Design review of an antibody Fv against a SocA-like Panacea domain protein

The starting design is an antibody Fv modelled against a bacterial Antitoxin SocA-like Panacea domain-containing protein, where it sits across a helix and the neighbouring loops. Every structure here, and every gain, loss or neutral result, is a computational estimate rather than a measurement.

Target sequence: MADYTAREIAEWFLAWADDTEADISNLKLQKLLYYAQGHYLATSGKPLFDDEIQAWAHGPVVPAVYHAFKSYGRGPIDFDEIGEDFDWDRFKGVEEFVLHIWGRYGSLAAWTLREKTHREPPWRDAFEDGVRHTGIAHNSMRAYFLTVS

Starting design: VH: QVQLVESGGGVVRPGRSLRLSCAASGFTFSSYEMNWVRQAPGKGLEWVAYITSDGDYKYYRDSVKGRFTISRDDSKNTLYLQMNSLRTEDTAVYYCAREKVRYSSNNKVESGIDVWGLGTTVTVSS VL: DIVMTQSPLSLSVTPGEPASISCRSSQSLLASGGYNYLDWYLQKPGHSPQLLIYLASNRYSGVPDRFSGSGSGTEYTLKISRVEAEDVGVYYCMQLRKFPFTFGQGTKLEIK

The two are predicted to dock like this:
């Protein structure tokens, strides 16, 4: 069992973006979760979260997190509406790691991240247009992210 | 209380158009994937089209691609099927159908087409 | 397209006796996480279809426990442990794994 859910990691990215006055759309949030999971599998050998990542037409998605924020459409997610109970101390065990992920990917536009995922084996090899529930395997992510760490 | 009501069916000649509507009530329409399913007289069920809850993904059976367009207006709680270039083989009862797709923490999945309308009849004849 | 084949296409059952309907798919319906995207629907005479079983084995809310589904991959079964008069109608399996979604031909259940 992973120590975090994808929703908790998503809220960390949203809190950090709010604290640094950056905007995150739902599309960008999904890509940050994908890169966080992939790199964590490569560096620690275990998942950061147990939530499945699926290959959708616009790149990797954690469906439970996507649906939680779909009311924002393509616009920025408002952390003030969801962050009342957020606790920075919950993340002390992975803080250095998630900060590194933000530093590596957080300044990239959602479209840039989407295009990047389309060229990478984990999404590219899993995606099948019109097939429901196409999970991206942990071993596929780990194999790729070991090559780019 | 949860209800789907189709309308817009009728009798038309081949090559004409019809627009089907489906009024949803008793649930949060914007949270659900929607389908159109049809049934020709005396025949089985045939899936026609699908639209995601956000409207971003649409899929069609091959025999209707390019002729039919599924759409939704969440402000009106209404699903639509625009049917152009109708053919005699499109003659059927058309059902509006709600699909529930839910993913929760712990990877639990719920699925299924759980609410169906009463159907609206489309007859295409010369 | 995934072809769904039901067997039998028709059955006549004495009330209180069991019934079994099989459904085969031309491709696997198994997705990651162990989910099989196969549903069972009942269409009673003069009515719209209603969901009985989703994801191969889960009874929909309000469906009597005499209905059960099983199977994985390409072979699936709906069982009715004791058929009742209200069970008459046409039973359809449906795959929801890959677009276009497809139904089996239907199995008509009648009471002897």
């Amino acid at each position: 069992m992973a120590d975090y859910t994808a929703r908790e990691i998503a809220e960390w990215f949203l809190a950090w973006a709010d604290d640094t006055e950056a905007d995150i759309s739902n599309l960008k949030l999904q890509k940050l979760l994908y890169y966080a999971q992939g790199h964590y599998l490569a560096t620690s050998g275990k998942p950061l979260f147990d939530d499945e990542i699926q290959a959708w037409a616009h790149g990797p998605v954690v469906p439970a997190v996507y649906h939680a924020f779909k009311s924002y459409g393509r616009g920025p997610i408002d952390f003030d509406e969801i962050g009342e109970d957020f606790d920075w101390d919950r993340f002390k065990g992975v803080e250095e790691f998630v900060l590194h992920i933000w530093g590596r990917y957080g300044s990239l536009a959602a479209w840039t991240l989407r295009e990047k995922t389309h060229r990478e084996p984990p999404w590219r090899d899993a995606f099948e247009d019109g097939v429901r529930h196409t999970g991206i395997a942990h071993n596929s992510m780990r194999a790729y992210f070991l090559t780019v760490s | 209380q949860v209800q789907l009501v189709e309308s817009g069916g009728g009798v038309v000649r081949p090559g004409r158009s019809l627009r089907l509507s489906c009024a949803a009530s008793g649930f949060t329409f914007s949270s659900y994937e929607m389908n159109w399913v049809r049934q020709a007289p005396g025949k089985g069920l045939e899936w026609v089209a699908y639209i995601t809850s956000d409207g971003d993904y649409k899929y069609y059976r091959d025999s209707v691609k390019g002729r039919f367009t599924i759409s939704r207006d969440d402000s009106k709680n209404t699903l639509y099927l625009q049917m152009n270039s109708l053919r005699t083989e499109d003659t059927a009862v058309y059902y509006c159908a709600r699909e529930k797709v839910r993913y929760s923490s712990n990877n639990k999945v719920e699925s299924g087409i759980d609410v169906w309308g009463l159907g609206t009849t489309v007859t295409v004849s010369s | 397209d995934i072809v769904m084949t039901q067997s039998p296409l028709s059955l006549s059952v004495t009330p209180g006796e069991p019934a079994s309907i099989s459904c085969r798919s031309s491709q696997s319906l198994l997705a990651s996480g162990g989910y099989n995207y196969l549903d069972w629907y009942l269409q009673k005479p003069g009515h719209s279809p209603q969901l009985l079983i989703y994801l191969a084995s889960n009874r929909y809310s309000g469906v009597p426990d005499r209905f059960s589904g099983s199977g994985s991959g390409t072979e699936y079964t709906l069982k009715i442990s004791r058929v009742e008069a209200e069970d008459v109608g046409v039973y359809y399996c449906m795959q929801l794994r890959k677009f276009p979604f497809t139904f089996g031909q239907g199995t008509k259940l009648e009471i002897k």

Binder residues carry H: or L: for the heavy or light chain, and target residues have no prefix. Numbering is sequential along each chain rather than by an antibody scheme.

In the heavy chain, H:Y103 rests on P63 and H67 of the helix, H:S53 hydrogen bonds to K70, and H:D56 and H:E99 form salt bridges with R74 and R132, respectively. The light chain holds the loop from G130 to H133 through CDR-L1 and CDR-L3. Each round mutates the parent sequence, the best design so far, which is replaced only when a variant comes out ahead.

Round 1 makes L:R97K in CDR-L3, which is predicted to be damaging. Lysine keeps the main-chain hydrogen bond with R132 but loses arginine's side-chain bonds to the backbone of R132 and H133, and CDR-L1 loosens around H133. The shorter side chain seems to give up these bonds while offering nothing in exchange.

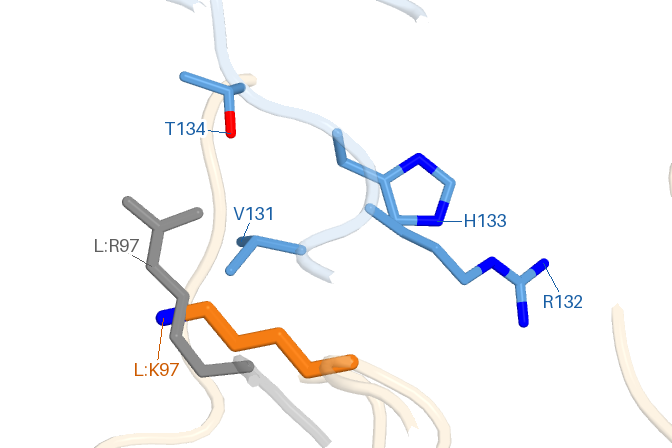
L:R97K beside V131, R132, H133 and T134, with the old side chain gray, the new one orange and target residues blue. Here and below, any dashes link polar atoms that lie close in one sampled model; the description keeps to bonds found in a majority of the models.

Round 2, H:S53G/L:Y37F, is predicted to be tolerated, without benefit. Glycine in CDR-H2 drops the hydrogen bond to K70, while phenylalanine in CDR-L1 stays against H133 but loses its bond there and its contact with R132. New packing by H:S30 on S71 and H:D54 on Y66 and G73 may offset the missing hydroxyls.

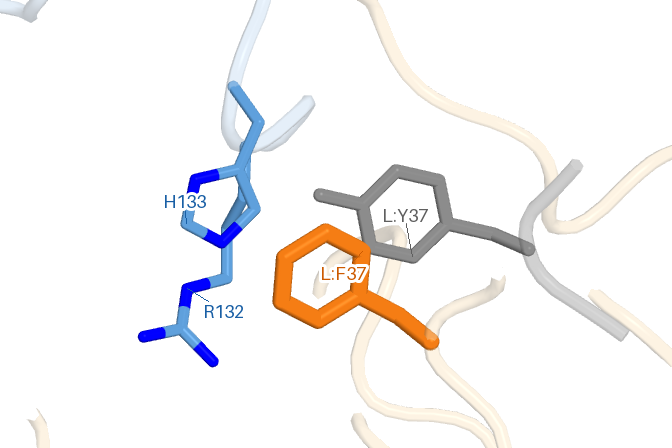
L:Y37F beside R132 and H133.

Round 3 tries H:N107K in CDR-H3 and comes out behind in the prediction. Asparagine hydrogen bonds to the backbone of D50 and E52 and lies against D51, whereas lysine finds no lasting contact. Although this stretch is acidic, a short amide matched to its backbone apparently serves better than a long, positive side chain.

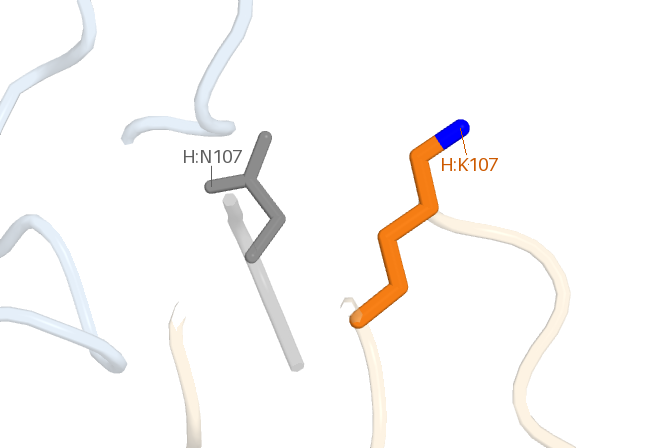
H:N107K, with the old binder laid onto the new pose and no target residue near enough to draw.

In round 4, L:R97L/L:F101D is predicted to bind more tightly and becomes the parent sequence. Within CDR-L3, L:F101 only grazes R132, but aspartate forms a salt bridge with it. Leucine retains the main-chain bond to R132 and trades arginine's side-chain bonds for packing on H133. The heavy chain also gains contact with Y66, K70 and G73. Charge pairing and nonpolar packing could both contribute, since neither mutation is tested alone.

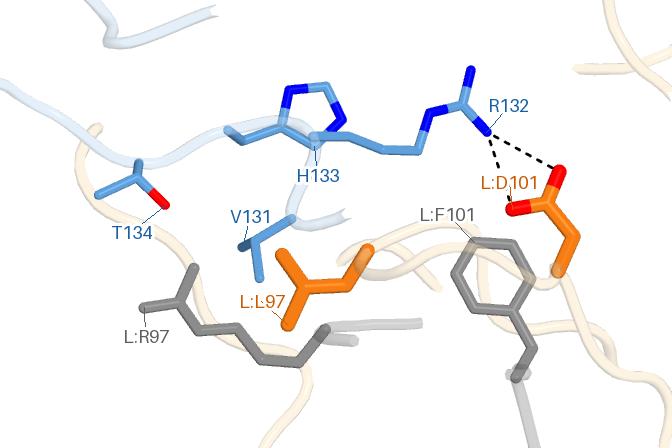
L:R97L/L:F101D beside V131, R132, H133 and T134.

Round 5 introduces L:F99S, and predicted binding weakens. The main-chain bond to G130 survives, but serine cannot reach across R132 as the ring does. H:Y59 picks up contact with R132, apparently too little to replace an aromatic face against that arginine.

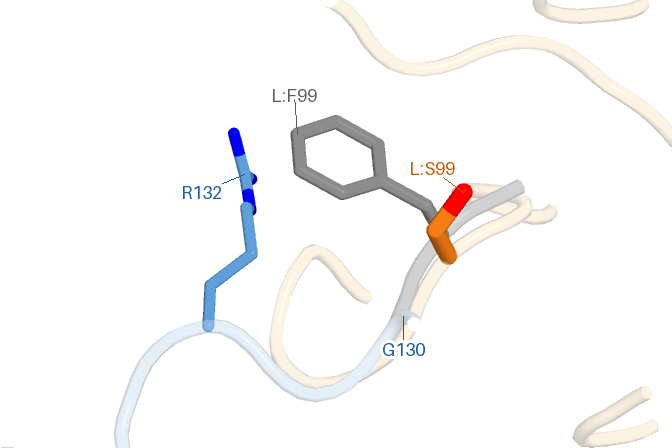
L:F99S beside G130 and R132.

Round 6, L:L96W in CDR-L3, is predicted to be damaging. Leucine only brushes R132 and H133, while tryptophan lies against both and adds a backbone hydrogen bond to H133. These richer contacts do not explain the loss, though the bulky ring may strain the loop.

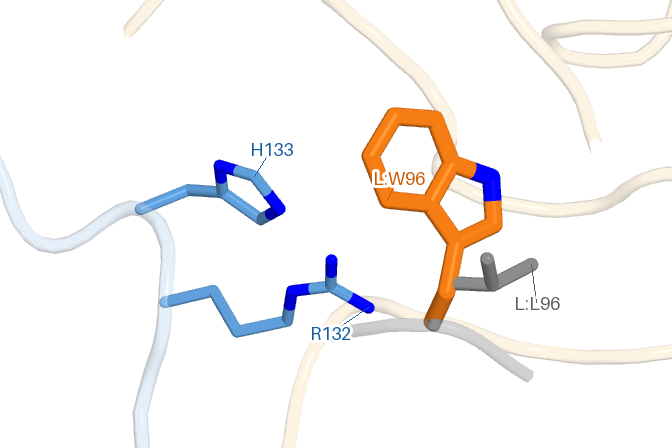
L:L96W beside R132 and H133.

Round 7 combines H:V101I/L:F99S and falls far behind in the prediction. Serine again loses the packing on R132, despite an added bond to the G130 backbone. Isoleucine in CDR-H3 keeps valine's contacts with H67 and K70, but H:S31 loses its backbone bond to K70. Because L:F99S alone costs less, the larger isoleucine probably adds to the damage, at least in this pairing.

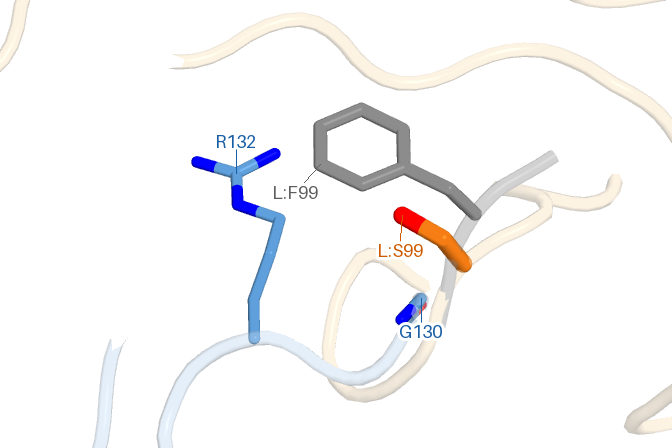
L:F99S in the double mutant, beside G130 and R132.

In round 8, H:S30R/H:Y103I comes out about level in the prediction and is not kept. Arginine in CDR-H1 turns a marginal contact into packing on S71 and a hydrogen bond to its backbone. Isoleucine covers P63, A64 and H67 as tyrosine does. This patch may not need an aromatic ring, though opposing effects could be cancelling.

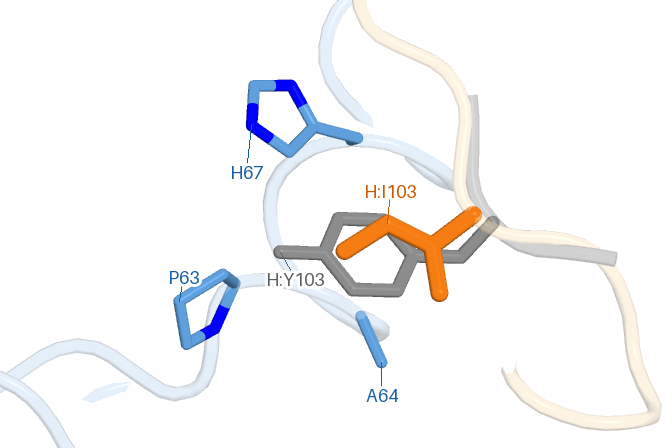
H:Y103I beside P63, A64 and H67.

Round 9 makes H:S31K, which is predicted to be neutral. This CDR-H1 position bonds to K70 through its backbone both before and after, which probably explains why lysine changes little.

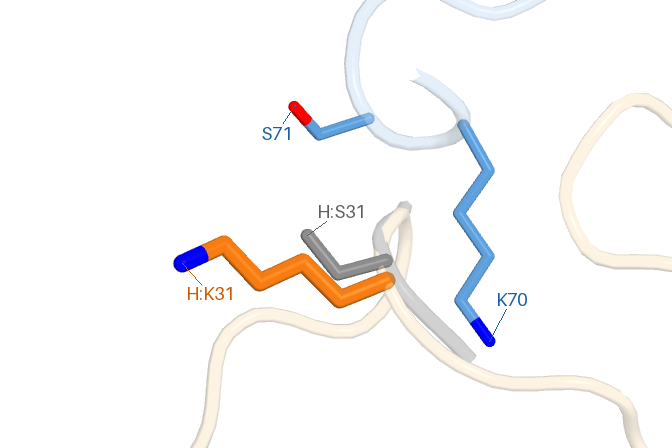
H:S31K beside K70 and S71.

Round 10, H:D56Q in CDR-H2, is predicted to be advantageous and joins L:R97L/L:F101D in the parent sequence. Glutamine keeps the backbone bond to H58 and the packing on R74, while giving up the salt bridge. The contacts do not account for the gain. One possibility is that a neutral amide costs less than a carboxylate to withdraw from water here.

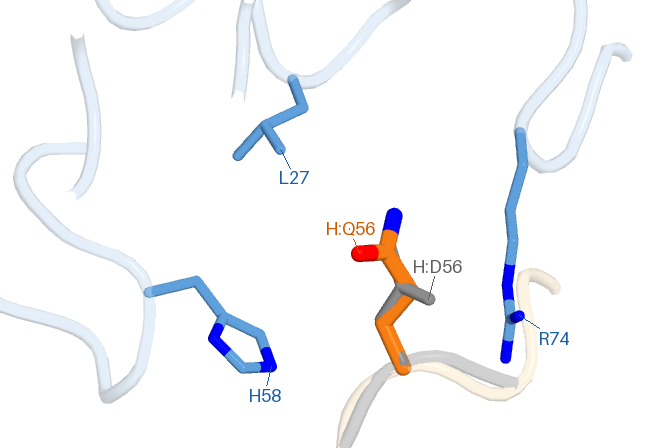
H:D56Q beside L27, H58 and R74.

With H:Y59H/H:Y103F in round 11, the Fv is predicted to bind more weakly. Histidine in CDR-H2 loses tyrosine's faint contact with A57, D129 and G130, while phenylalanine still covers P63, A64 and H67. Such small changes leave the cause unclear, and neither mutation can be singled out.

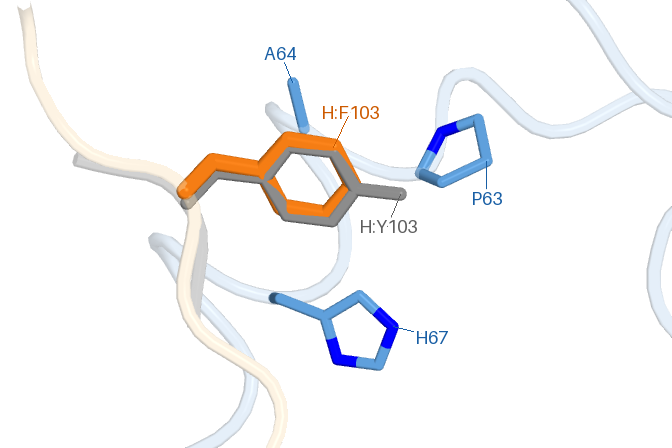
H:Y103F beside P63, A64 and H67.

Round 12 pairs H:D54E/H:Y103F and comes out behind in the prediction. Glutamate preserves aspartate's contacts with Y66, G73 and R74 and adds packing on R74, and phenylalanine keeps its place on the helix. No lost contact explains the result. H:Y103F is shared with round 11, but the tolerated isoleucine variant also lacks the hydroxyl, so that group cannot simply be called essential.

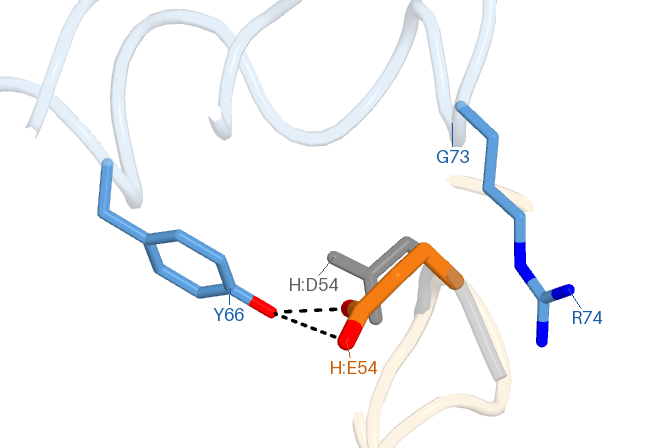
H:D54E beside Y66, G73 and R74.

Round 13, H:Y57I/H:Y59S, is predicted to be damaging. H:Y57 spreads over W56, A57, H58 and Y66, whereas isoleucine reaches only A57, and H:S59 makes no stable contact. Nearby heavy-chain packing on K70 and Y66 also disappears. Losing the broad ring of H:Y57 is a plausible cause, although both variants that replace H:Y59 fare worse.

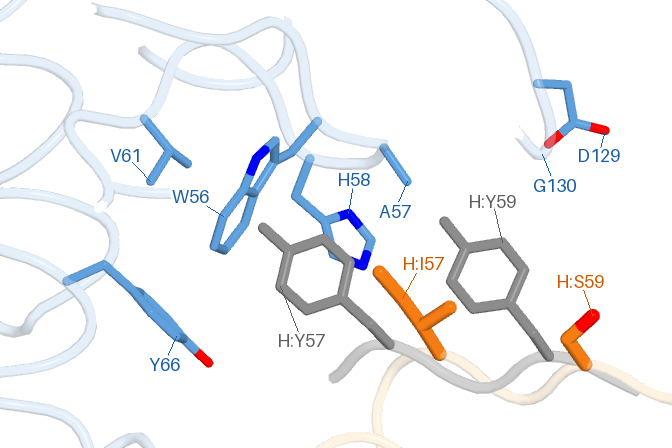
H:Y57I/H:Y59S beside W56, A57, H58, V61, Y66, D129 and G130.

Round 14 tries L:G33A, which is predicted to be tolerated but is not carried forward. Glycine and alanine both just skim E52, suggesting that this edge of CDR-L1 has room for a methyl group but little use for it.

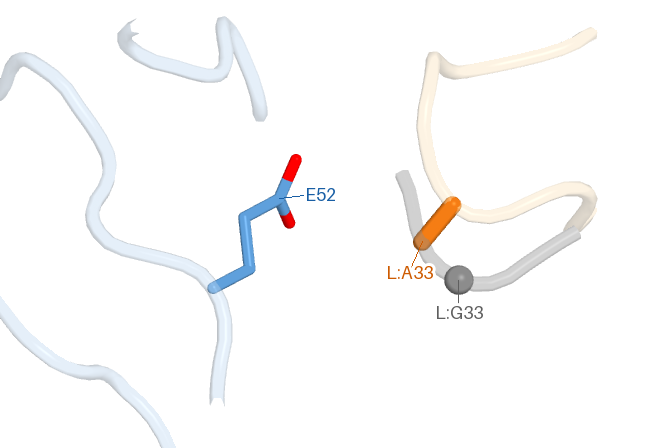
L:G33A beside E52.

In round 15, H:S30D/H:S31I lowers predicted binding. Aspartate remains at the fringe of K70 and S71, while isoleucine keeps the backbone bond to K70 and presses against both residues. Meanwhile H:E33 loses its packing on K70, so the new contact may displace a more useful one.

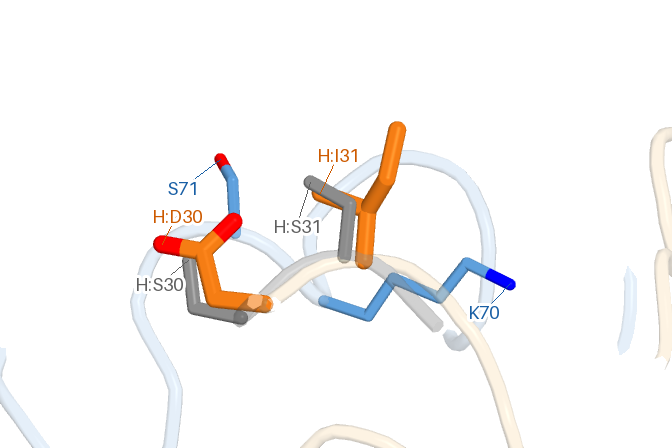
H:S30D/H:S31I beside K70 and S71.

Round 16 makes L:K98H in CDR-L3 and trails the parent sequence in the prediction. Both side chains lie against V131, so the contacts give no explanation. Lysine's charge or flexibility may matter.

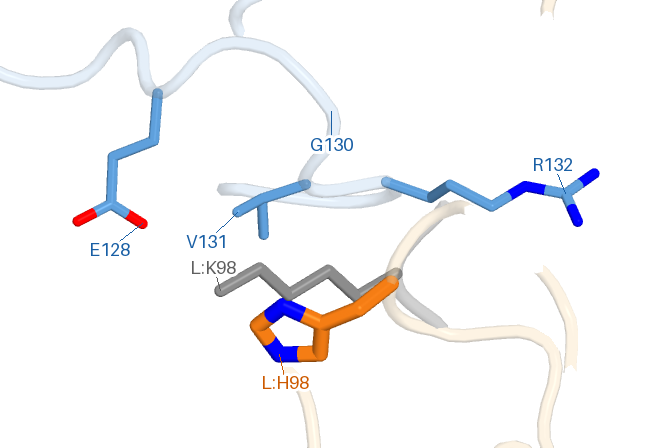
L:K98H beside E128, G130, V131 and R132.

Round 17, H:D54R/H:Q56R, is predicted to bind far more weakly. H:R54 bonds to the K70 backbone but abandons Y66, G73 and R74, and H:R56 leaves R74 to lie against H58. H:G55 loses its backbone bond to R74, and packing on K70 thins. New bonds to H58 and D129 do not compensate. Long, positive side chains near K70 and R74 probably disturb CDR-H2 through repulsion and crowding.

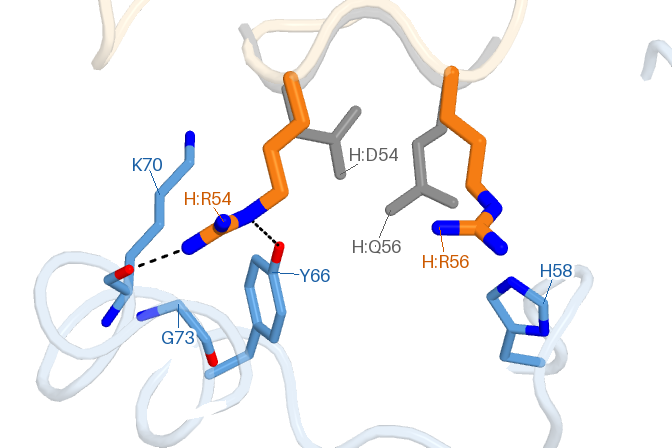
H:D54R/H:Q56R beside H58, Y66, K70 and G73, with the old binder laid onto the new pose.

The best design overall is H:D56Q/L:R97L/L:F101D. It is predicted to bind more tightly than the starting design, and its interface is modelled with confidence.

Final design: VH: QVQLVESGGGVVRPGRSLRLSCAASGFTFSSYEMNWVRQAPGKGLEWVAYITSDGQYKYYRDSVKGRFTISRDDSKNTLYLQMNSLRTEDTAVYYCAREKVRYSSNNKVESGIDVWGLGTTVTVSS VL: DIVMTQSPLSLSVTPGEPASISCRSSQSLLASGGYNYLDWYLQKPGHSPQLLIYLASNRYSGVPDRFSGSGSGTEYTLKISRVEAEDVGVYYCMQLLKFPDTFGQGTKLEIK

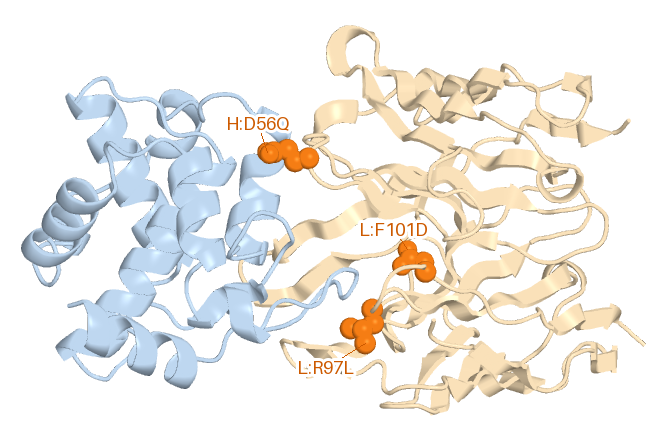
The whole final complex, with the target pale blue, the binder pale orange and side chains that differ from the start as orange spheres.

The predictions favor a binder that surrounds R132 and H133 while holding the backbone of their loop. The acidic H:E99 and L:D101 pair with R132, the aromatic L:F99 and H:Y50 lie against it, and L:L97 and L:Y37 cover H133. Single mutations support phenylalanine over serine at L:99, leucine over tryptophan at L:96 and lysine over histidine at L:98, whereas L:L97 and L:D101 are supported only as a pair.

Around the helix, the predictions favor a broad aromatic at H:57, a short acid at H:54, a compact valine at H:101 and tyrosine or perhaps isoleucine at H:103, though this evidence comes from paired mutations. Neutral amides are preferred at H:56 and H:107. There is some latitude at H:30, H:31 and L:33, but no gain emerges there, and H:S30D/H:S31I is unfavorable. The changes most to avoid are paired arginines in CDR-H2 near K70 and R74, and removal of the L:F99 ring, especially with added bulk at H:101.